# Side-chain swaps in a minibinder against a Streptomyces CUB domain-containing protein

The target is a CUB domain-containing protein from Streptomyces.

Target sequence: MTATAAKTTAVKCKGGCGRTLTSAKSIALGYGPTCARKAGITPAPKKPAPTYRMWKERCGWCVQTEDGRGYYGLAYVSALAFADRFERQGLRRAVGLAT

Starting binder sequence: SFREWVEEQAKNPEIRRKGEEAVERYKDKVHSMDDAMDAHYRIEKELKAAGVSASIAQGAAGYASLRLEDRLES

Modelled complex:
């Protein structure tokens, strides 16, 4: 997704698209929104929707919200029930970011 | 879905009985979705610790927690 308002030399996207950056966000990053994501560059965080994680450990399945509420050592069907409840509360399952 | 899975579990009378007993234990302790999740977690572990098979414990905890959750929404 997302150069130049500066009075200095025009700012080119470093991601190789070749276009002049015009928004303050893109100029500050040095990349357009798509190129920023590909390069692993993120803008200053907005208030994102809250998330939770679900993963398997030796003790069983685990679910945890980003603010630390968690349930551990669950059977799979139970972990899915907890994930469903978190989603009904408005949380999204965390997805991997670029490594 | 979880509700559909619970409905299937509730066909088993032992699951219903254990689930109803757990509802009675927790009905005055569940005032939010977070409480219902805590109850689900505790009920499953309590039943397993009491020697109830994993399948019955899972079903009864799911049944009870869904009943407790539905009380919040009514």
């Amino acid at each position: 997704m997302t150069a130049t308002a500066a009075k200095t030399t025009a700012v080119k996207c470093k991601g190789g698209c070749g276009r002049t950056l015009t928004s303050a966000k893109s100029i500050a990053l040095g990349y357009g929104p798509t190129c920023a994501r590909k390069a692993g560059i993120t803008p200053a965080p907005k208030k994102p929707a809250p998330t939770y994680r679900m993963w398997k450990e030796r003790c069983g399945w685990c679910v945890q919200t980003e603010d630390g509420r968690g349930y551990y050592g669950l059977a799979y069907v139970s972990a899915l029930a907890f994930a469903d409840r978190f989603e009904r509360q408005g949380l999204r399952r965390a997805v991997g970011l670029a490594t | 879905s979880f509700r559909e899975w619970v409905e299937e579990q509730a066909k088993n009378p032992e699951i219903r009985r254990k689930g109803e007993e757990a509802v009675e234990r927790y009905k005055d302790k569940v005032h939010s979705m977070d409480d219902a999740m805590d109850a689900h977690y505790r009920i499953e572990k309590e039943l397993k610790a009491a020697g109830v098979s994993a399948s019955i414990a899972q079903g009864a905890a799911g049944y009870a927690s869904l009943r407790l959750e539905d009380r919040l929404e009514s």

Every structure and binding effect described here is a computational prediction, not a measurement.

Step 1. Swapping M37I and E69D into the starting design, which serves as the first reference, is predicted to leave a much weaker binder. In the binder's third helix, Ile37 lies against the target's Tyr71, Phe82, Arg85 and Phe86, as methionine does. In its fourth helix, Asp69 retains the salt bridges to target Arg85 and Arg88. These contacts do not explain the loss, and neither swap is kept.

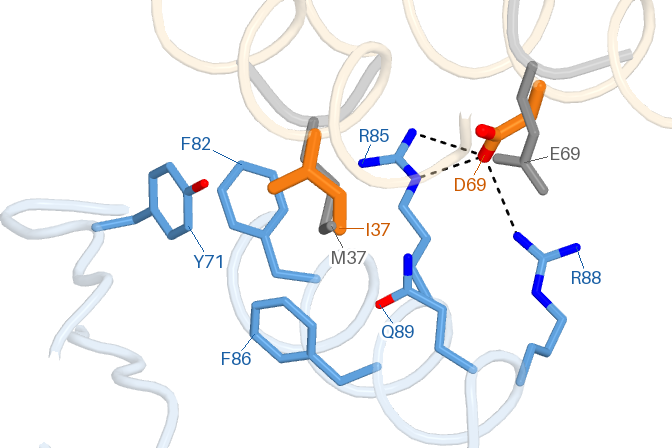
M37I and E69D near target Tyr71, Phe82, Arg85, Phe86 and Arg88, with old side chains gray, new ones orange and target residues blue. Dashes in these pictures mark polar contacts in a single prediction; a bond that most other predictions lack is treated as absent in the text.

Step 2. E69Q, computed against the reference, is roughly flat for binding. Glutamine has the length of glutamate without its charge, so it gives up the salt bridges and only grazes target Arg85. Elsewhere, binder Phe2 and Trp5 gain contact with target Val77 and Ala75 respectively, while binder Asp38 loses its salt bridge to target Arg69. The charge at position 69 appears dispensable, or its loss is offset. The reference stands.

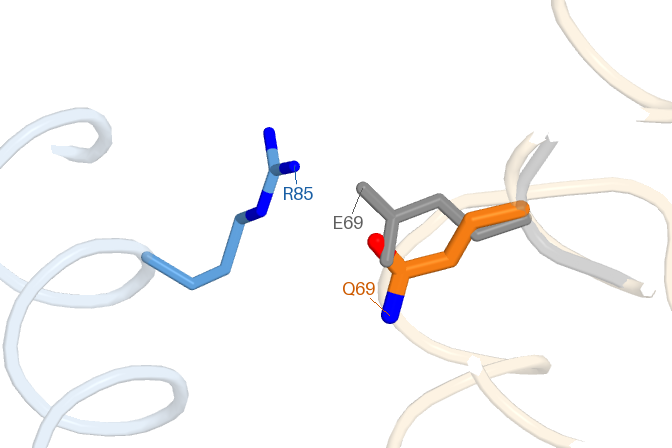
E69Q beside target Arg85, with the old binder superimposed on the new pose.

Step 3. Should Q9K and D34N be made, recognition of the target is expected to improve. Position 9, in the binder's first helix, has no lasting target contact with either side chain. In the third helix, Asn34 still rests on target Arg69 and hydrogen bonds to target Gln89, but lacks the aspartate's salt bridge and backbone hydrogen bond to Arg69. The contacts offer no reason for the gain, and neither swap can be credited alone. Both enter the reference.

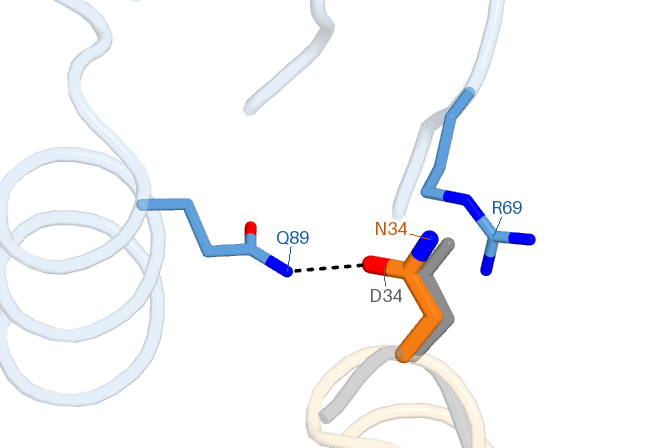
D34N with target Arg69 and Gln89.

Step 4. The model estimates that Y41D with K45Q diminishes binding. In the binder's third helix, Tyr41 spreads across the target's Tyr71, Tyr72, Leu74 and Phe82 and hydrogen bonds to the Tyr72 backbone, whereas the small aspartate reaches only Tyr71. A turn further along, Gln45 loses the lysine's faint contact with target Tyr72 and Gly73. The loss of the ring is more conspicuous, but this pair cannot show which swap is responsible. Both are discarded.

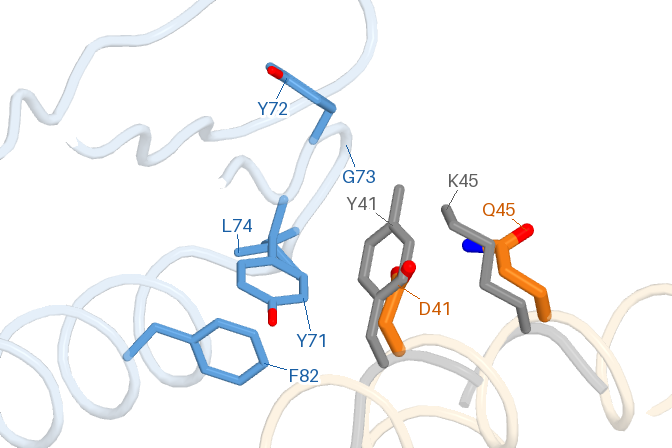
Y41D and K45Q facing target Tyr71, Tyr72, Gly73, Leu74 and Phe82.

Step 5. Of the reference and the variant carrying M33L and Y41D, the better predicted binder is the variant. Asp41 again touches only target Tyr71, and binder His40 loses a hydrogen bond to target Arg85. Leu33, in the third helix, keeps the methionine's contacts with target Arg85 and Gln89 and adds Arg88, with which binder Glu73 gains a salt bridge. Leucine may suit the nonpolar stems of these long side chains, and the ring at position 41 is evidently not essential. Both swaps are carried forward.

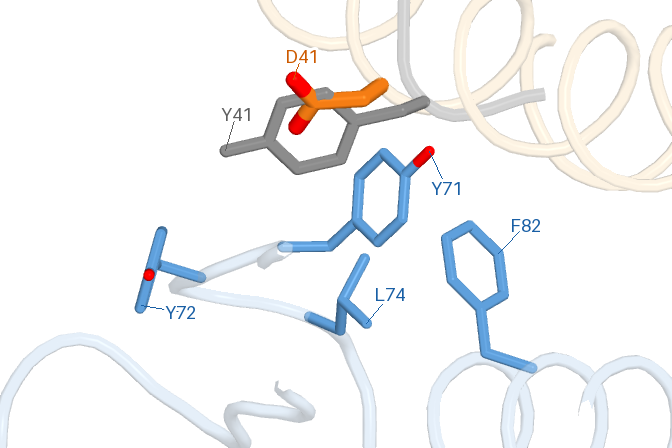
Y41D opposite target Tyr71, Tyr72, Leu74 and Phe82.

Step 6. Against the new reference, the K45Q variant loses on predicted affinity. Neither lysine nor glutamine holds a stable target contact from this position in the third helix, so the contacts leave the result unexplained. It does suggest that K45Q contributes to the loss in step 4. Binder Lys45 stays.

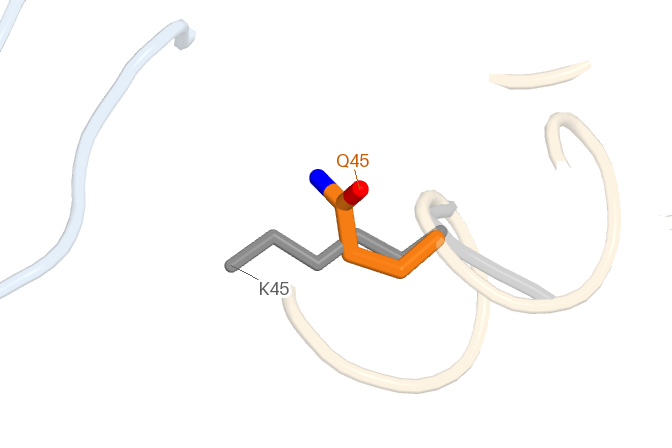
K45Q, with no target residue near enough to be drawn.

Step 7. Swapping in F2H is expected to weaken binding greatly. Phe2, at the start of the binder's first helix, sits against Val77, Ser78 and Ala81 on the target's helix, and histidine makes no lasting contact. The pose shifts, and binder Leu33 and Glu73 both part from target Arg88. This largely nonpolar patch probably needs a hydrophobic partner, which the smaller, polar imidazole ring does not supply. Phe2 is retained.

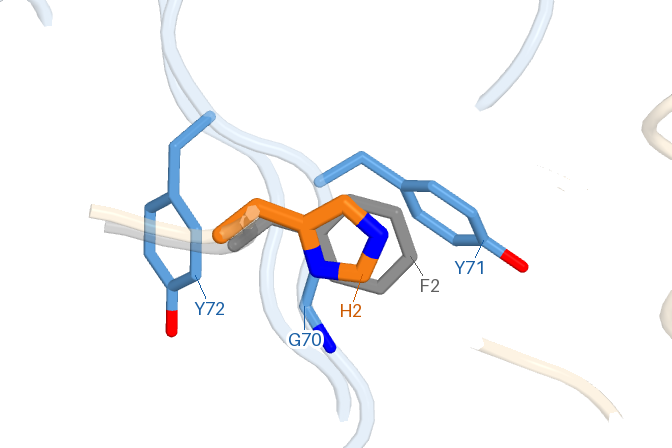
F2H with target Gly70, Tyr71 and Tyr72, the old binder superimposed on the new pose.

Step 8. The computed effect of E44D on binding is strongly negative. Glu44, in the binder's third helix, only brushes target Gly73, and aspartate, shorter by a methylene, has no stable contact. Binder Leu33 also loses touch with target Arg88. Since the charge is unchanged, reach or aspartate's poorer helix propensity may matter, although such small contact changes hardly account for so large a loss. The swap is rejected.

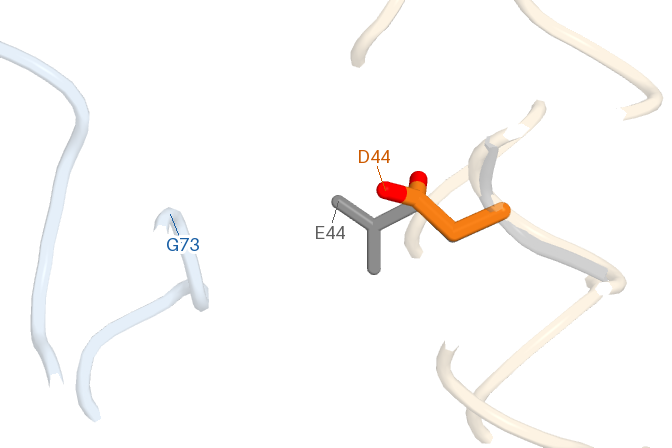
E44D near target Gly73.

Step 9. With Q58A, modelled recognition of the target improves. Gln58, in the binder's fourth helix, skims target Ala75, and alanine lightly touches Ala75, Val77 and Ser78. The main changes lie in the third helix, where binder His40 now meets target Ser78 and regains its hydrogen bond to Arg85, and binder Glu44 hydrogen bonds to the target's Ala75 backbone. Binder Leu33 and Glu73 lose target Arg88, but the smaller side chain plausibly lets the binder settle closer around Ala75 and Ser78. This variant becomes the reference.

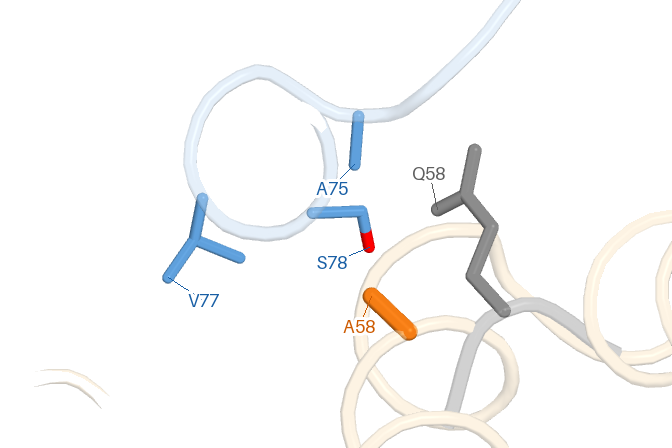
Q58A beside target Ala75, Val77 and Ser78.

Step 10. The model estimates that E44Y reduces binding. In the current reference, binder Glu44 hydrogen bonds to the target's Ala75 backbone and to Ser78. Tyrosine makes neither bond and merely grazes target Gly73, Leu74 and Ala75, while binder Lys48 loses its hydrogen bond to the Gly73 backbone. A bulky ring seems a poor substitute for a well-placed carboxylate, and Glu44 remains.

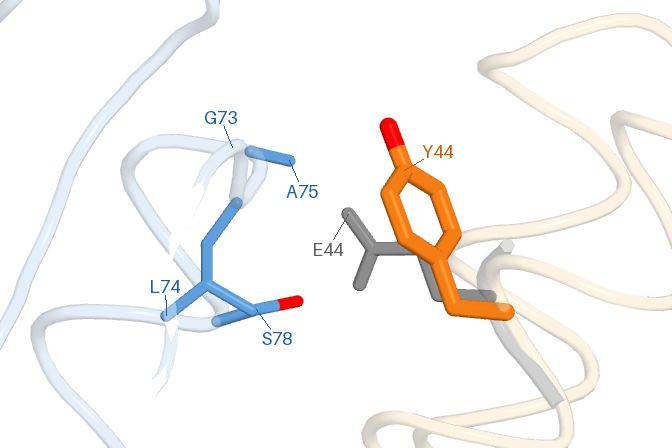
E44Y with target Gly73, Leu74, Ala75 and Ser78.

Step 11. Between the reference and the variant with M37F and E69Y, the reference is by far the better predicted binder. Binder Phe37 keeps the methionine's partners and adds target Gln89, but binder Tyr69 makes no lasting contact in place of the salt bridges. Binder Leu33 and His40 lose their contacts with target Arg85, and binder Asn34 its hydrogen bond to target Gln89. The rings may disturb the fit around Arg85, though their separate effects are unknown. Neither is adopted.

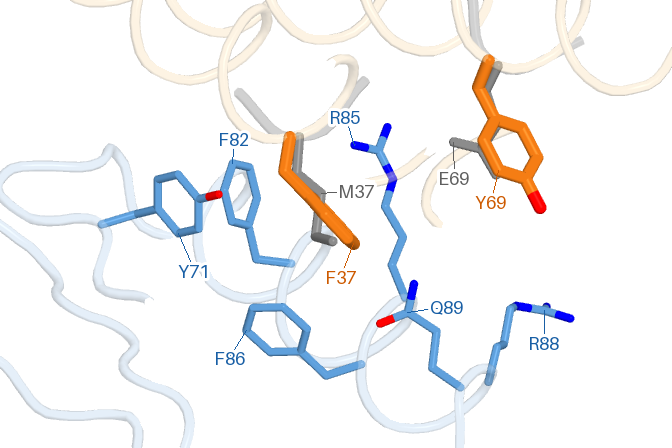
M37F and E69Y among target Tyr71, Phe82, Arg85, Phe86, Arg88 and Gln89.

Step 12. The E44L variant falls behind the reference on computed affinity. Leucine cannot form the glutamate's hydrogen bonds and only brushes target Tyr72, Gly73 and Leu74. Binder His40 also loses its hold on target Ser78 and Arg85, although binder Glu73 recovers its salt bridge to target Arg88. Together with aspartate and tyrosine, this suggests that position 44 needs both glutamate's reach and its hydrogen bond acceptors. The reference is unchanged.

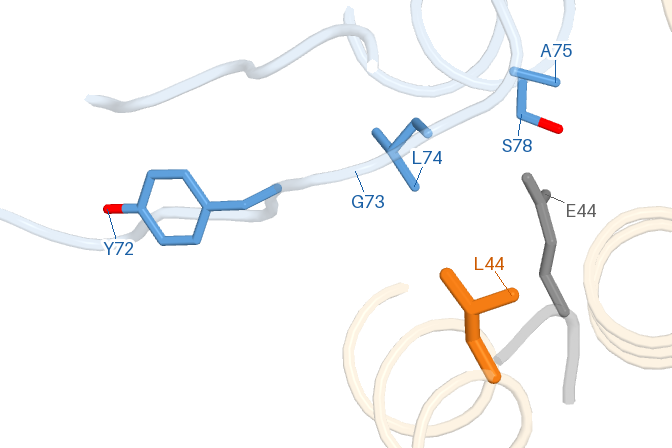
E44L beside target Tyr72 through Ala75, and Ser78.

Step 13. Swapping in E69D alone is predicted to give a far weaker binder. Binder Asp69 still forms salt bridges with target Arg85 and Arg88, so the contacts give no explanation. Because glutamine is tolerated in step 2, length or helix propensity may count for more than charge. E69D could thus account for the loss in step 1, leaving the effect of M37I unresolved. Glu69 is kept.

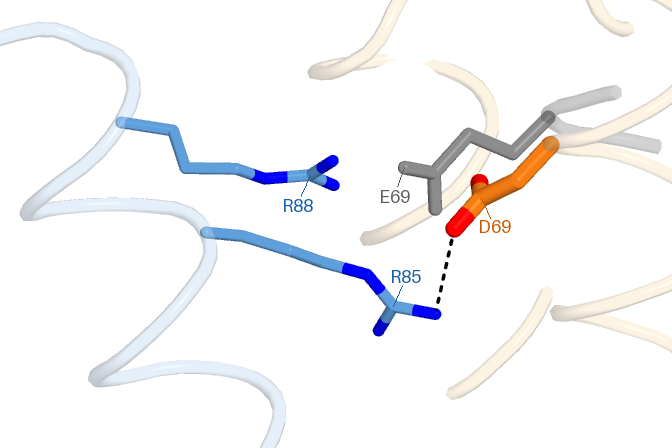
E69D with target Arg85 and Arg88.

Step 14. The reversion D41Y is computed to be about neutral for binding. Binder Asp41 now contacts target Tyr71 and Phe82, whereas tyrosine contacts Tyr71, Tyr72 and Leu74, and binder Asp38 no longer rests against Tyr71. That such different side chains perform alike suggests a permissive position, and points to M33L as the likelier source of the gain in step 5. Asp41 stays in the reference.

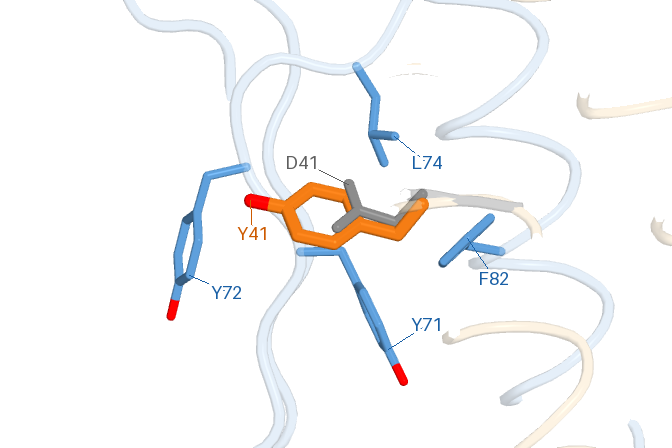
D41Y opposite target Tyr71, Tyr72, Leu74 and Phe82.

Step 15. Should E44K and E69K be made, predicted recognition deteriorates sharply. The variant cannot be placed reliably on the target, so its contacts are unknown. Lysine at binder position 69 would face target Arg85 and Arg88 with a like charge, and at position 44 it could not accept the glutamate's hydrogen bonds. Either change might be responsible, and both are dropped.

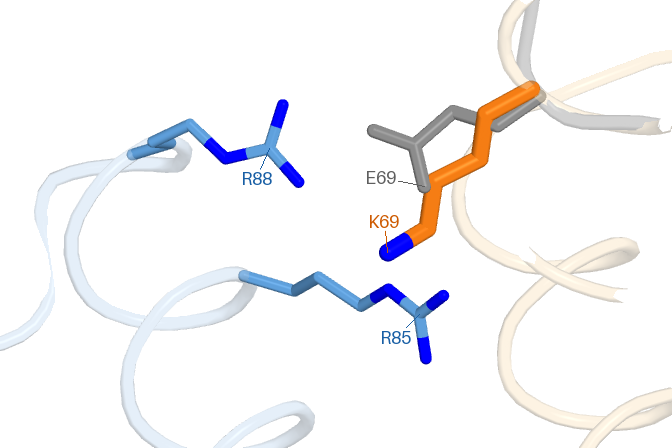
E69K near target Arg85 and Arg88, with the variant superimposed on the earlier design's pose.

Step 16. The model estimates that M37Y weakens binding. Binder Met37 nestles among the target's Tyr71, Phe82, Arg85 and Phe86, whereas tyrosine retains only Arg85. Binder Leu33 also comes away from target Arg85 and Gln89, and binder Asp38 stops resting on Tyr71. The aromatic pocket probably accommodates a flexible, nonpolar chain better than a rigid ring tipped with a hydroxyl. Met37 is retained.

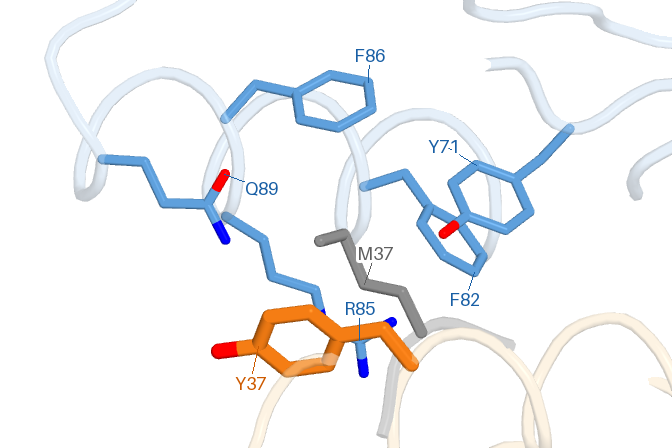
M37Y with target Tyr71, Phe82, Arg85, Phe86 and Gln89.

Step 17. Of the reference and the variant with L33G and N34Y, the reference is expected to bind better. Glycine gives up the leucine's contacts with target Arg85 and Gln89, and binder Glu69 loses its salt bridge to target Arg88. Binder Tyr34 preserves the asparagine's interactions with target Arg69 and Gln89 and adds packing against Gln89. Glycine, which also tends to destabilize helices, is the likelier cause, but it is not tested alone. Neither swap is kept.

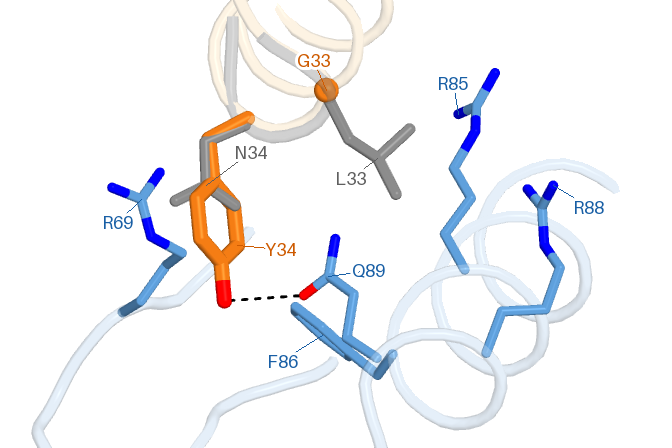
L33G and N34Y near target Arg69, Arg85, Phe86, Arg88 and Gln89.

The best design overall is that of step 9, which carries Q9K, M33L, D34N, Y41D and Q58A. It is predicted to bind far better than the starting design, with a confidently modelled interface.

Final binder sequence: SFREWVEEKAKNPEIRRKGEEAVERYKDKVHSLNDAMDAHDRIEKELKAAGVSASIAAGAAGYASLRLEDRLES

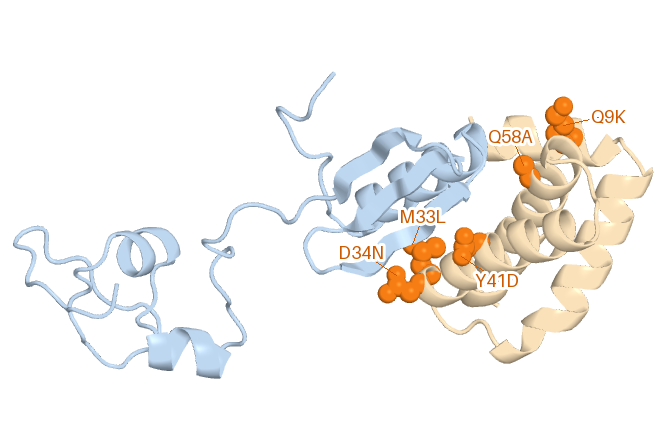
The final complex, with the target pale blue, the binder pale orange and side chains that differ from the start as orange spheres.

Against this target, the predictions favor nonpolar side chains on the binder at three sites: Phe2, accompanied by Trp5, over the target's Val77 and Ala81; Met37 in the pocket lined by Tyr71, Phe82, Arg85 and Phe86; and probably leucine at position 33 along Arg85 and Gln89. They also favor a small residue at binder position 58, near target Ala75.

Around these sites, the favored design relies on polar contacts. Binder Glu44 hydrogen bonds to target Ala75 and Ser78, and every replacement tried there lowers predicted binding. Binder Lys45 and Lys48 reach the target's backbone at Tyr72 and Gly73 respectively, His40 and Ser65 bond to target Arg85, Asn34 to target Gln89, and Asp38 to target Arg69 and Tyr71, although several of these positions are untested. Binder position 69, facing target Arg85 and Arg88, does about equally well with glutamate or glutamine, and position 41 with aspartate or tyrosine.

The predictions argue against shortening binder Glu44 or Glu69 to aspartate, even though the charge is preserved, and against histidine at position 2, tyrosine at 37, tyrosine or leucine at 44, and glutamine at 45. Glycine at 33, phenylalanine at 37, lysine at 44, and tyrosine or lysine at 69 are also best avoided, with less certainty because each appears only alongside another swap.